A phenylalanine on a β-strand of bacterial carboxyvinyl-carboxyphosphonate phosphorylmutase offers a binder both a backbone to pair with and an aromatic ring to cover. Here that enzyme is the target of an 87-residue minibinder.

Target sequence: MPTDEMVLKIKAAVRAKSDPNFLIFARTDARQMNGLDDAIDRVNRCCDAGADIAFIEAPQSLAELEEIPRRVKHPLFVNMLTGGVTPILSVKELEQLGYKIVVCPIESLMVCARAMRDLCEAWKTTGRVDKLATQAMSFDEAKTLLGVEEFLNLRERL

Starting binder: MDDDDVRTVTYWMLRYIFMGGKRYFVPALATSTTAKVGGRTWTTITAKGIAVSDDGDDSYDVDYTAVIDLDDDDNDSIIFMRLRRRR

Every structure and every effect on binding below comes from a computer model's assessment of the interface, not from measurement.

That phenylalanine is the target's Phe25, and the binder's fifth strand runs beside it, preceded by a loop near target Met1 and Arg42. The binder's first strand pairs with another stretch of the target, from Lys100 to Cys104. Each mutant is made from the parent sequence, meaning the best design so far, and compared with it. Mutations are always in the binder.

Glycine in place of Asn75 is predicted to boost binding. In the loop, the asparagine only grazes target Met1, Arg27 and Asp29, and the glycine is just as loosely engaged with Arg27, Thr28 and Asp29. However, the neighbouring binder residue, Asp74, gains a backbone hydrogen bond to target Ala30. A smaller residue may let the loop settle more closely against the target. The mutation joins the parent sequence.

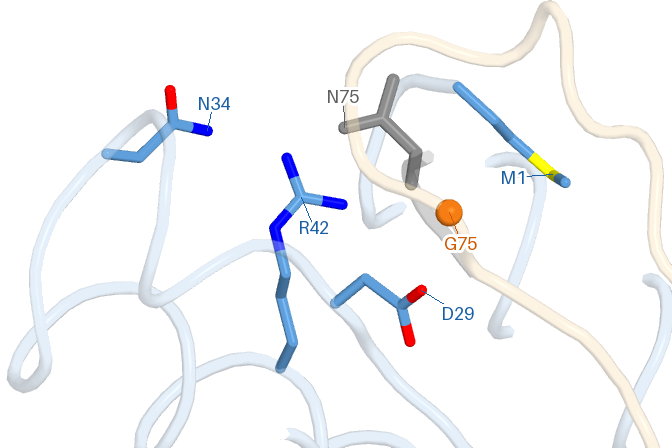
Glycine in place of Asn75, with the old side chain gray, the new residue orange, and target Met1, Asp29, Asn34 and Arg42 blue. Dashes in these pictures mark polar contacts in a single prediction; the text goes by what most predictions agree on, which may be fewer bonds.

Combining glutamate in place of Asp72 with methionine in place of Ser77 gives a predicted loss. The glutamate preserves the loop's hydrogen bond to the backbone of target Met1, while the methionine keeps the fifth strand paired with target Arg27 and also leans against it. Binder Asp74 now touches Met1 but loses its hydrogen bond to target Asn34, and binder Val9 leaves target Leu109. These indirect losses may outweigh the added packing, though neither mutation can be blamed alone.

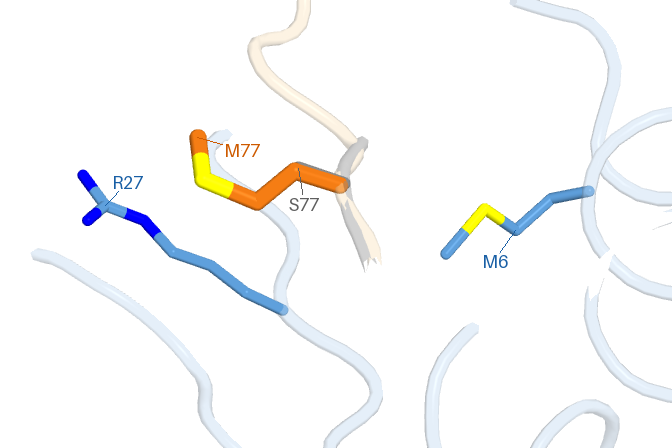
Methionine in place of Ser77, beside target Met6 and Arg27.

With glutamine in place of Arg15, predicted binding is essentially unchanged. Both side chains rest on target Val103 from the first strand, suggesting that this contact does not need a positive charge. The parent keeps its arginine.

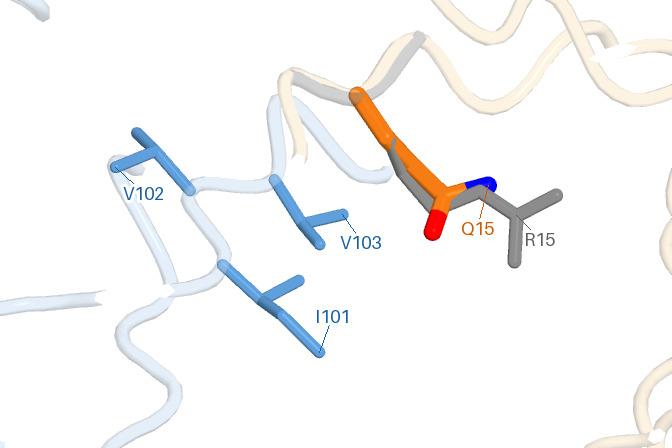
Glutamine in place of Arg15, with target Ile101, Val102 and Val103.

Methionine in place of Asp72 is predicted to be neutral and is not retained. The new side chain finds no stable partner, and the hydrogen bond to target Met1 disappears. Binder Asp74 also gives up its bonds to the target backbone, but binder Gly75 bonds to target Asp29 and binder Ser77 settles against target Arg27. The loop seems able to trade one set of contacts for another.

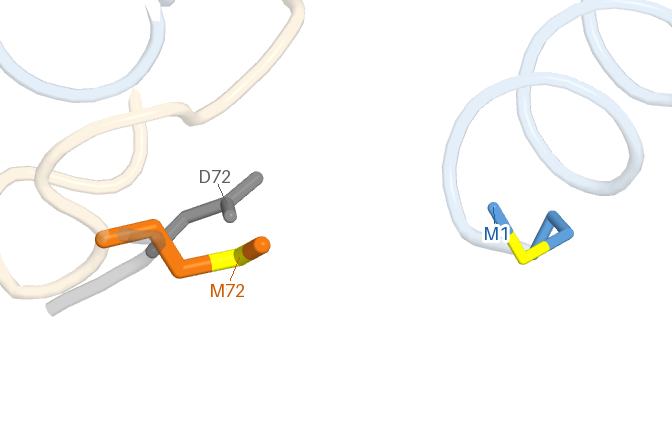
Methionine in place of Asp72, near target Met1.

A mutant with isoleucine in place of Val9 and phenylalanine in place of Met81 is predicted to diminish binding. Like the methionine, the phenylalanine pairs with target Leu23 and covers target Phe25, but the isoleucine loses valine's contact with target Leu109. The first strand appears to slip along its partner: binder Tyr16 replaces Leu14 in bonding to target Cys104, and binder Trp12 and Met13 lose their holds on target Ser108 and Val103. Either enlarged side chain could be responsible for this shift in register.

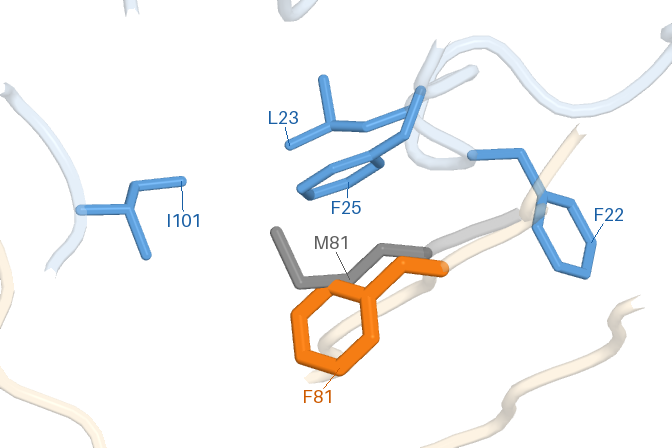
Phenylalanine in place of Met81, among target Phe22, Leu23, Phe25 and Ile101.

Isoleucine in place of Arg15, together with serine in place of Asp74, brings a predicted gain. Isoleucine keeps the contact with target Val103, and its branched, nonpolar side chain suits both a strand and that neighbour. In the loop, serine retains the bonds to the backbone of target Met1, Asp29 and Ala30, while giving up aspartate's hydrogen bond to Asn34 and salt bridge to Arg42. The contacts alone do not explain the gain or show which mutation supplies it. Both enter the parent sequence.

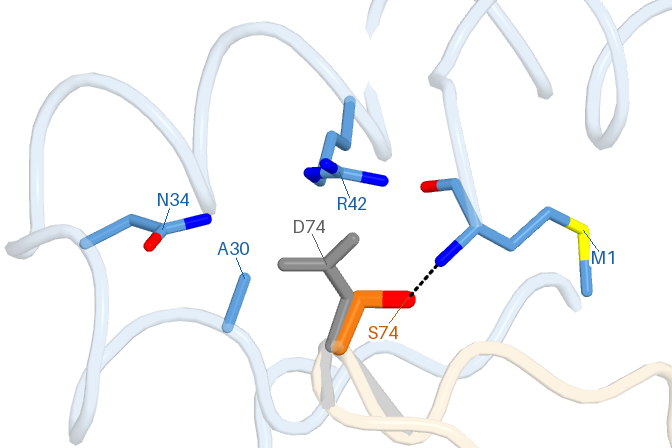
Serine in place of Asp74, with target Met1, Ala30, Asn34 and Arg42.

Leucine in place of Ile79 leaves predicted binding about where it was. Either isomer pairs with the backbone of target Phe25 and nestles against Phe25, Arg27 and Phe55, so the exact branching seems unimportant at this fifth-strand position. Isoleucine stays.

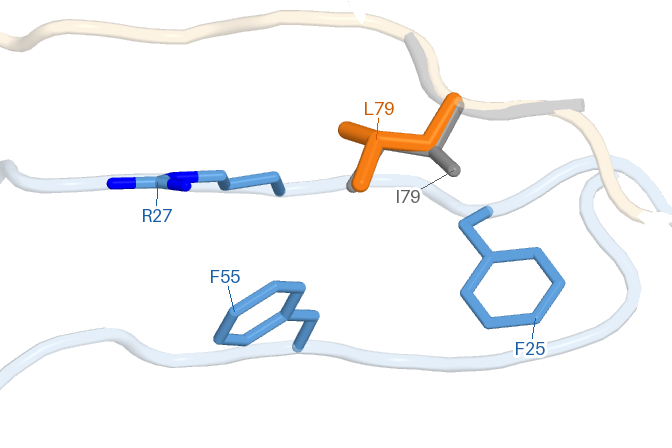
Leucine in place of Ile79, against target Phe25, Arg27 and Phe55.

Valine in place of Phe18 makes no appreciable difference to predicted binding. The smaller first-strand residue no longer reaches target Val91, but still touches Glu95 and Lys100 and keeps its backbone bond to the latter. Meanwhile, binder Tyr16 meets target Val102 and hydrogen-bonds to Glu95, which also forms a salt bridge with binder Arg23. These additions may offset the missing ring. The parent retains phenylalanine.

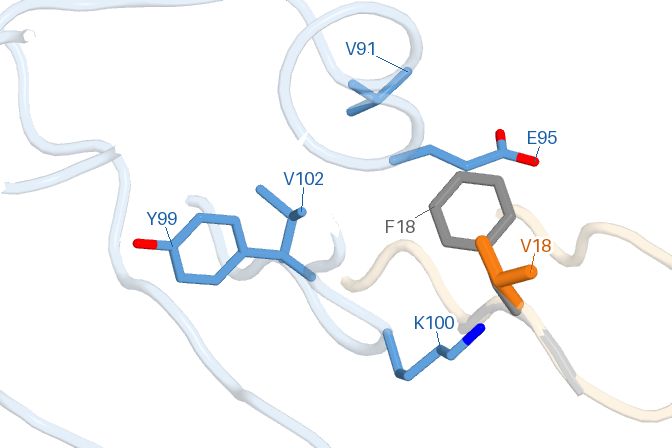
Valine in place of Phe18, with target Val91, Glu95 and Lys100.

For phenylalanine in place of both Ile78 and Ile79, the result is a predicted loss. The ring at 78 still meets Met6, Lys9 and Ile10 on a target helix, and the ring at 79 keeps its partners and adds target Phe77. Next along the strand, however, binder Phe80 loses touch with target Ala13. The combined bulk may prop the strand away from the helix.

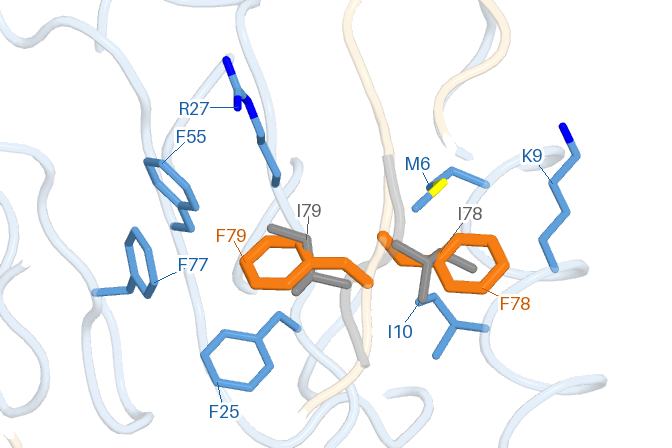
Phenylalanines in place of Ile78 and Ile79, with target Met6, Lys9, Ile10, Phe25, Arg27, Phe55 and Phe77.

Alanine in place of Gly75 plus methionine in place of Leu83 yields neither a predicted gain nor a predicted loss. Residue 83 keeps its backbone bond to target Asn21. Alanine takes over the bond to target Asp29 from binder Ser74, and binder Ser77 comes against target Arg27, while the loop's hydrogen bonds to target Met1 lapse. This looks like another even exchange, and the parent stands.

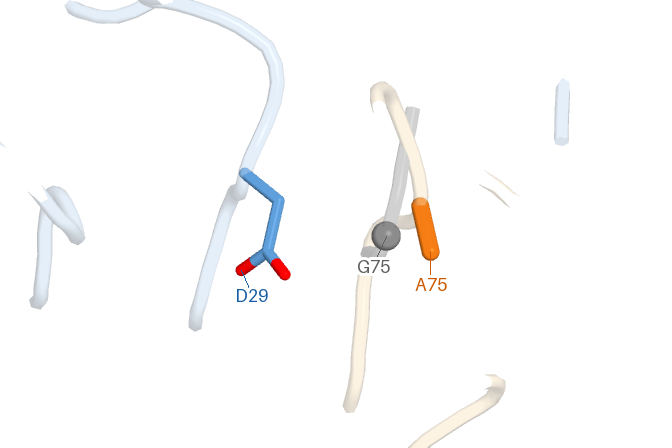
Alanine in place of Gly75, beside target Asp29.

Glycine in place of Phe18 is predicted to diminish binding. The backbone bond to target Lys100 survives, but the side-chain packing against Val91, Glu95 and Lys100 is gone, as is that of binder Leu14 against target Cys104. Binder Tyr16 and Arg23 make the same new contacts as in the valine mutant. Apparently they cannot compensate when position 18 has no side chain, and glycine's flexibility may also loosen the strand.

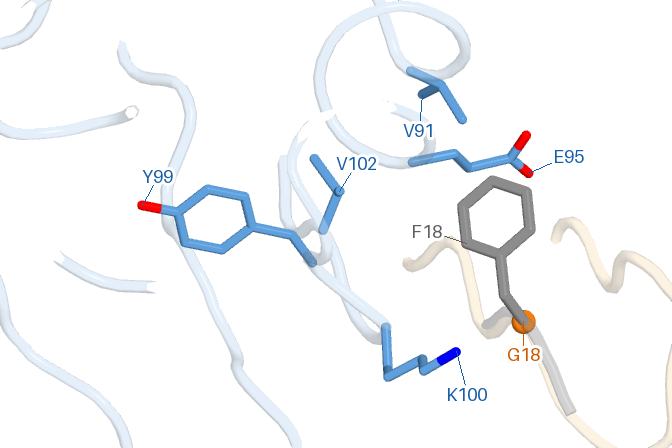
Glycine in place of Phe18, with target Val91, Glu95 and Lys100.

Pairing valine in place of Thr65 with leucine in place of Ile79 produces a predicted loss. Position 65, on the fourth strand, has no lasting contact with the target in either form, and leucine keeps the contacts at 79. Binder Tyr16 and Arg23 again engage target Glu95, but binder Phe18 loses its packing against target Val91 and Lys100, and binder Phe80 leaves target Ala13. Since the leucine alone is neutral, the valine or the combination probably acts indirectly, perhaps through the binder's fold.

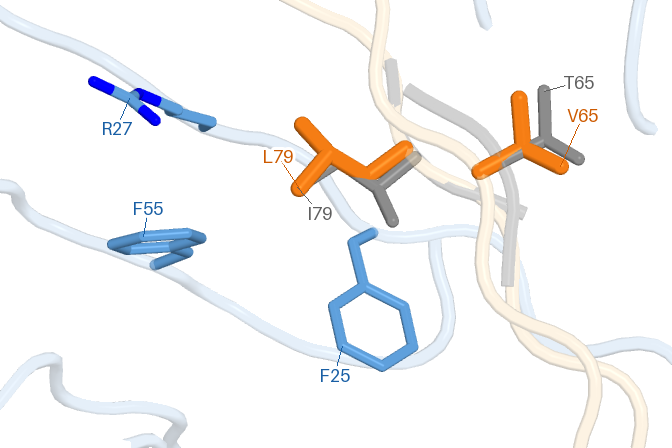
Leucine in place of Ile79 and valine in place of Thr65, with target Phe25, Arg27 and Phe55.

With leucine in place of Ile78, predicted binding holds level. Leucine touches target Met6 and Ile10 but not Lys9, and the nearby binder loop reshuffles its hydrogen bonds. An aliphatic side chain of this size seems sufficient against the helix. The mutation is not carried forward.

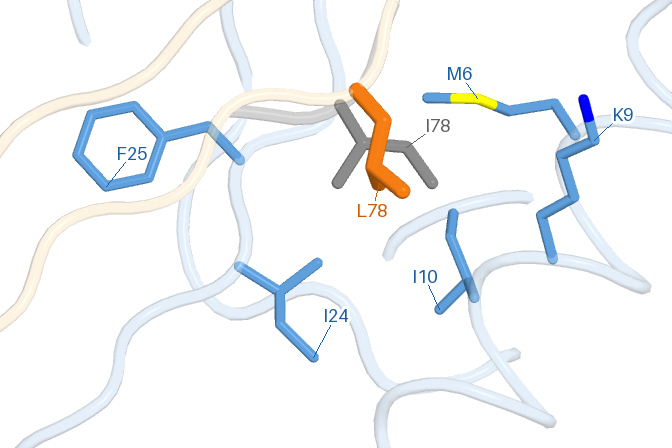
Leucine in place of Ile78, facing target Met6, Lys9 and Ile10.

Tyrosine in place of Ile78 and isoleucine in place of Arg82 are together predicted to diminish binding. Tyrosine keeps only target Lys9, abandoning the nonpolar Met6 and Ile10. Isoleucine still touches target Phe22 but loses Asn21 and the salt bridge to Asp19, which binder Arg84 picks up. The backbone bond between binder Ser77 and target Arg27 also breaks. A poorly fitting ring, the missing charge or both could be at work.

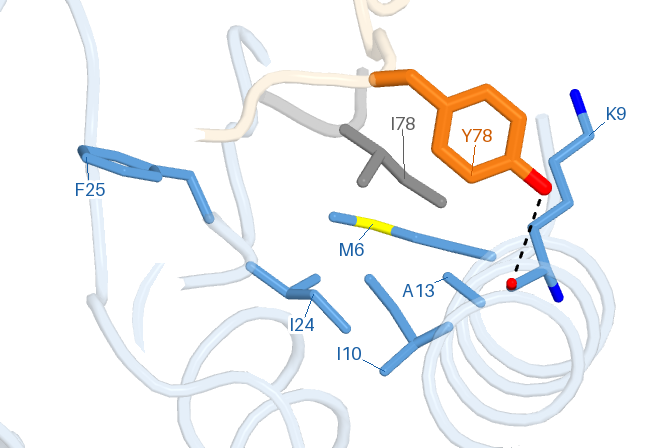
Tyrosine in place of Ile78, near target Met6, Lys9, Ile10 and Ala13.

Arginine in place of Phe18 comes out as a predicted loss. It forms a salt bridge with target Glu95 and stays against Lys100, but leaves target Val91, which the binder's own Phe25 now touches. As in the glycine mutant, binder Leu14 stops packing against target Cys104. Valine also misses Val91 yet is tolerated, so the likelier requirement is a nonpolar side chain that steadies the strand.

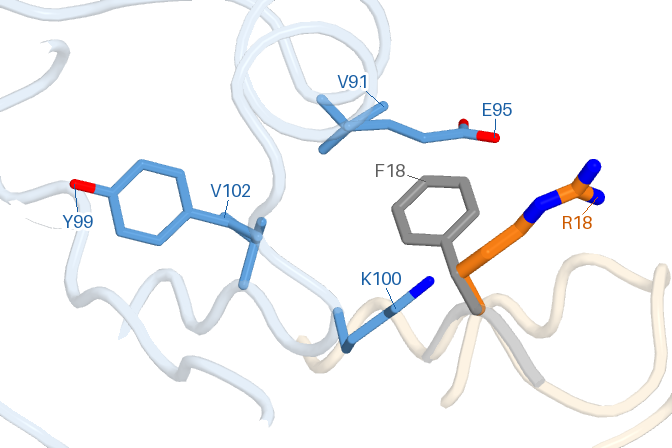
Arginine in place of Phe18, with target Val91, Glu95 and Lys100.

The best design carries isoleucine in place of Arg15, serine in place of Asp74 and glycine in place of Asn75. It shows a large predicted gain over the start, and its interface is modelled with confidence.

Final binder: MDDDDVRTVTYWMLIYIFMGGKRYFVPALATSTTAKVGGRTWTTITAKGIAVSDDGDDSYDVDYTAVIDLDDDSGDSIIFMRLRRRR

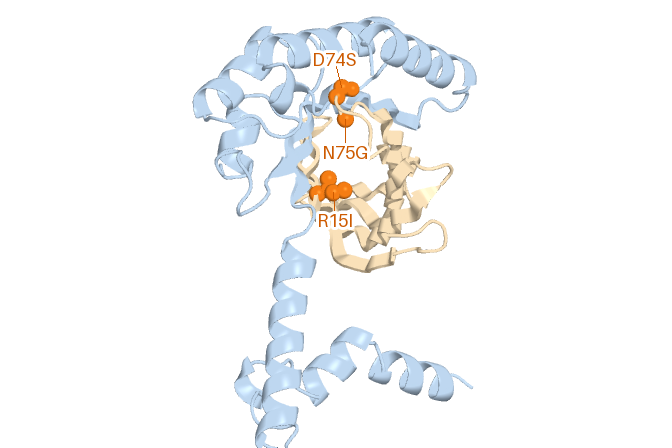
The final complex, with the target pale blue, the binder pale orange and the side chains that differ from the start as orange spheres.

For this target, the predictions favor a binder whose first and fifth strands pair in register with the target's backbone and lay nonpolar side chains over it. On the first strand, Val9 and Tyr11 meet target Leu109, Met13 and Ile15 cover target Val103, and Tyr16 and Ile17 meet target Val91 and Ile101. Position 18 does best with phenylalanine or valine. On the fifth strand, positions 78 and 79 suit isoleucine or leucine, Phe80 reaches target Ala13, Met81 covers target Phe25, and Arg82 pairs with target Asp19. The favored loop has small residues at 74 and 75, with Asp76 supplying a salt bridge to target Arg42.

The predictions argue against glycine or arginine at 18. On the less direct evidence of paired mutations, they also discourage aromatic rings at 78, 79 and 81, and any added contact that comes at the expense of the existing strand pairing.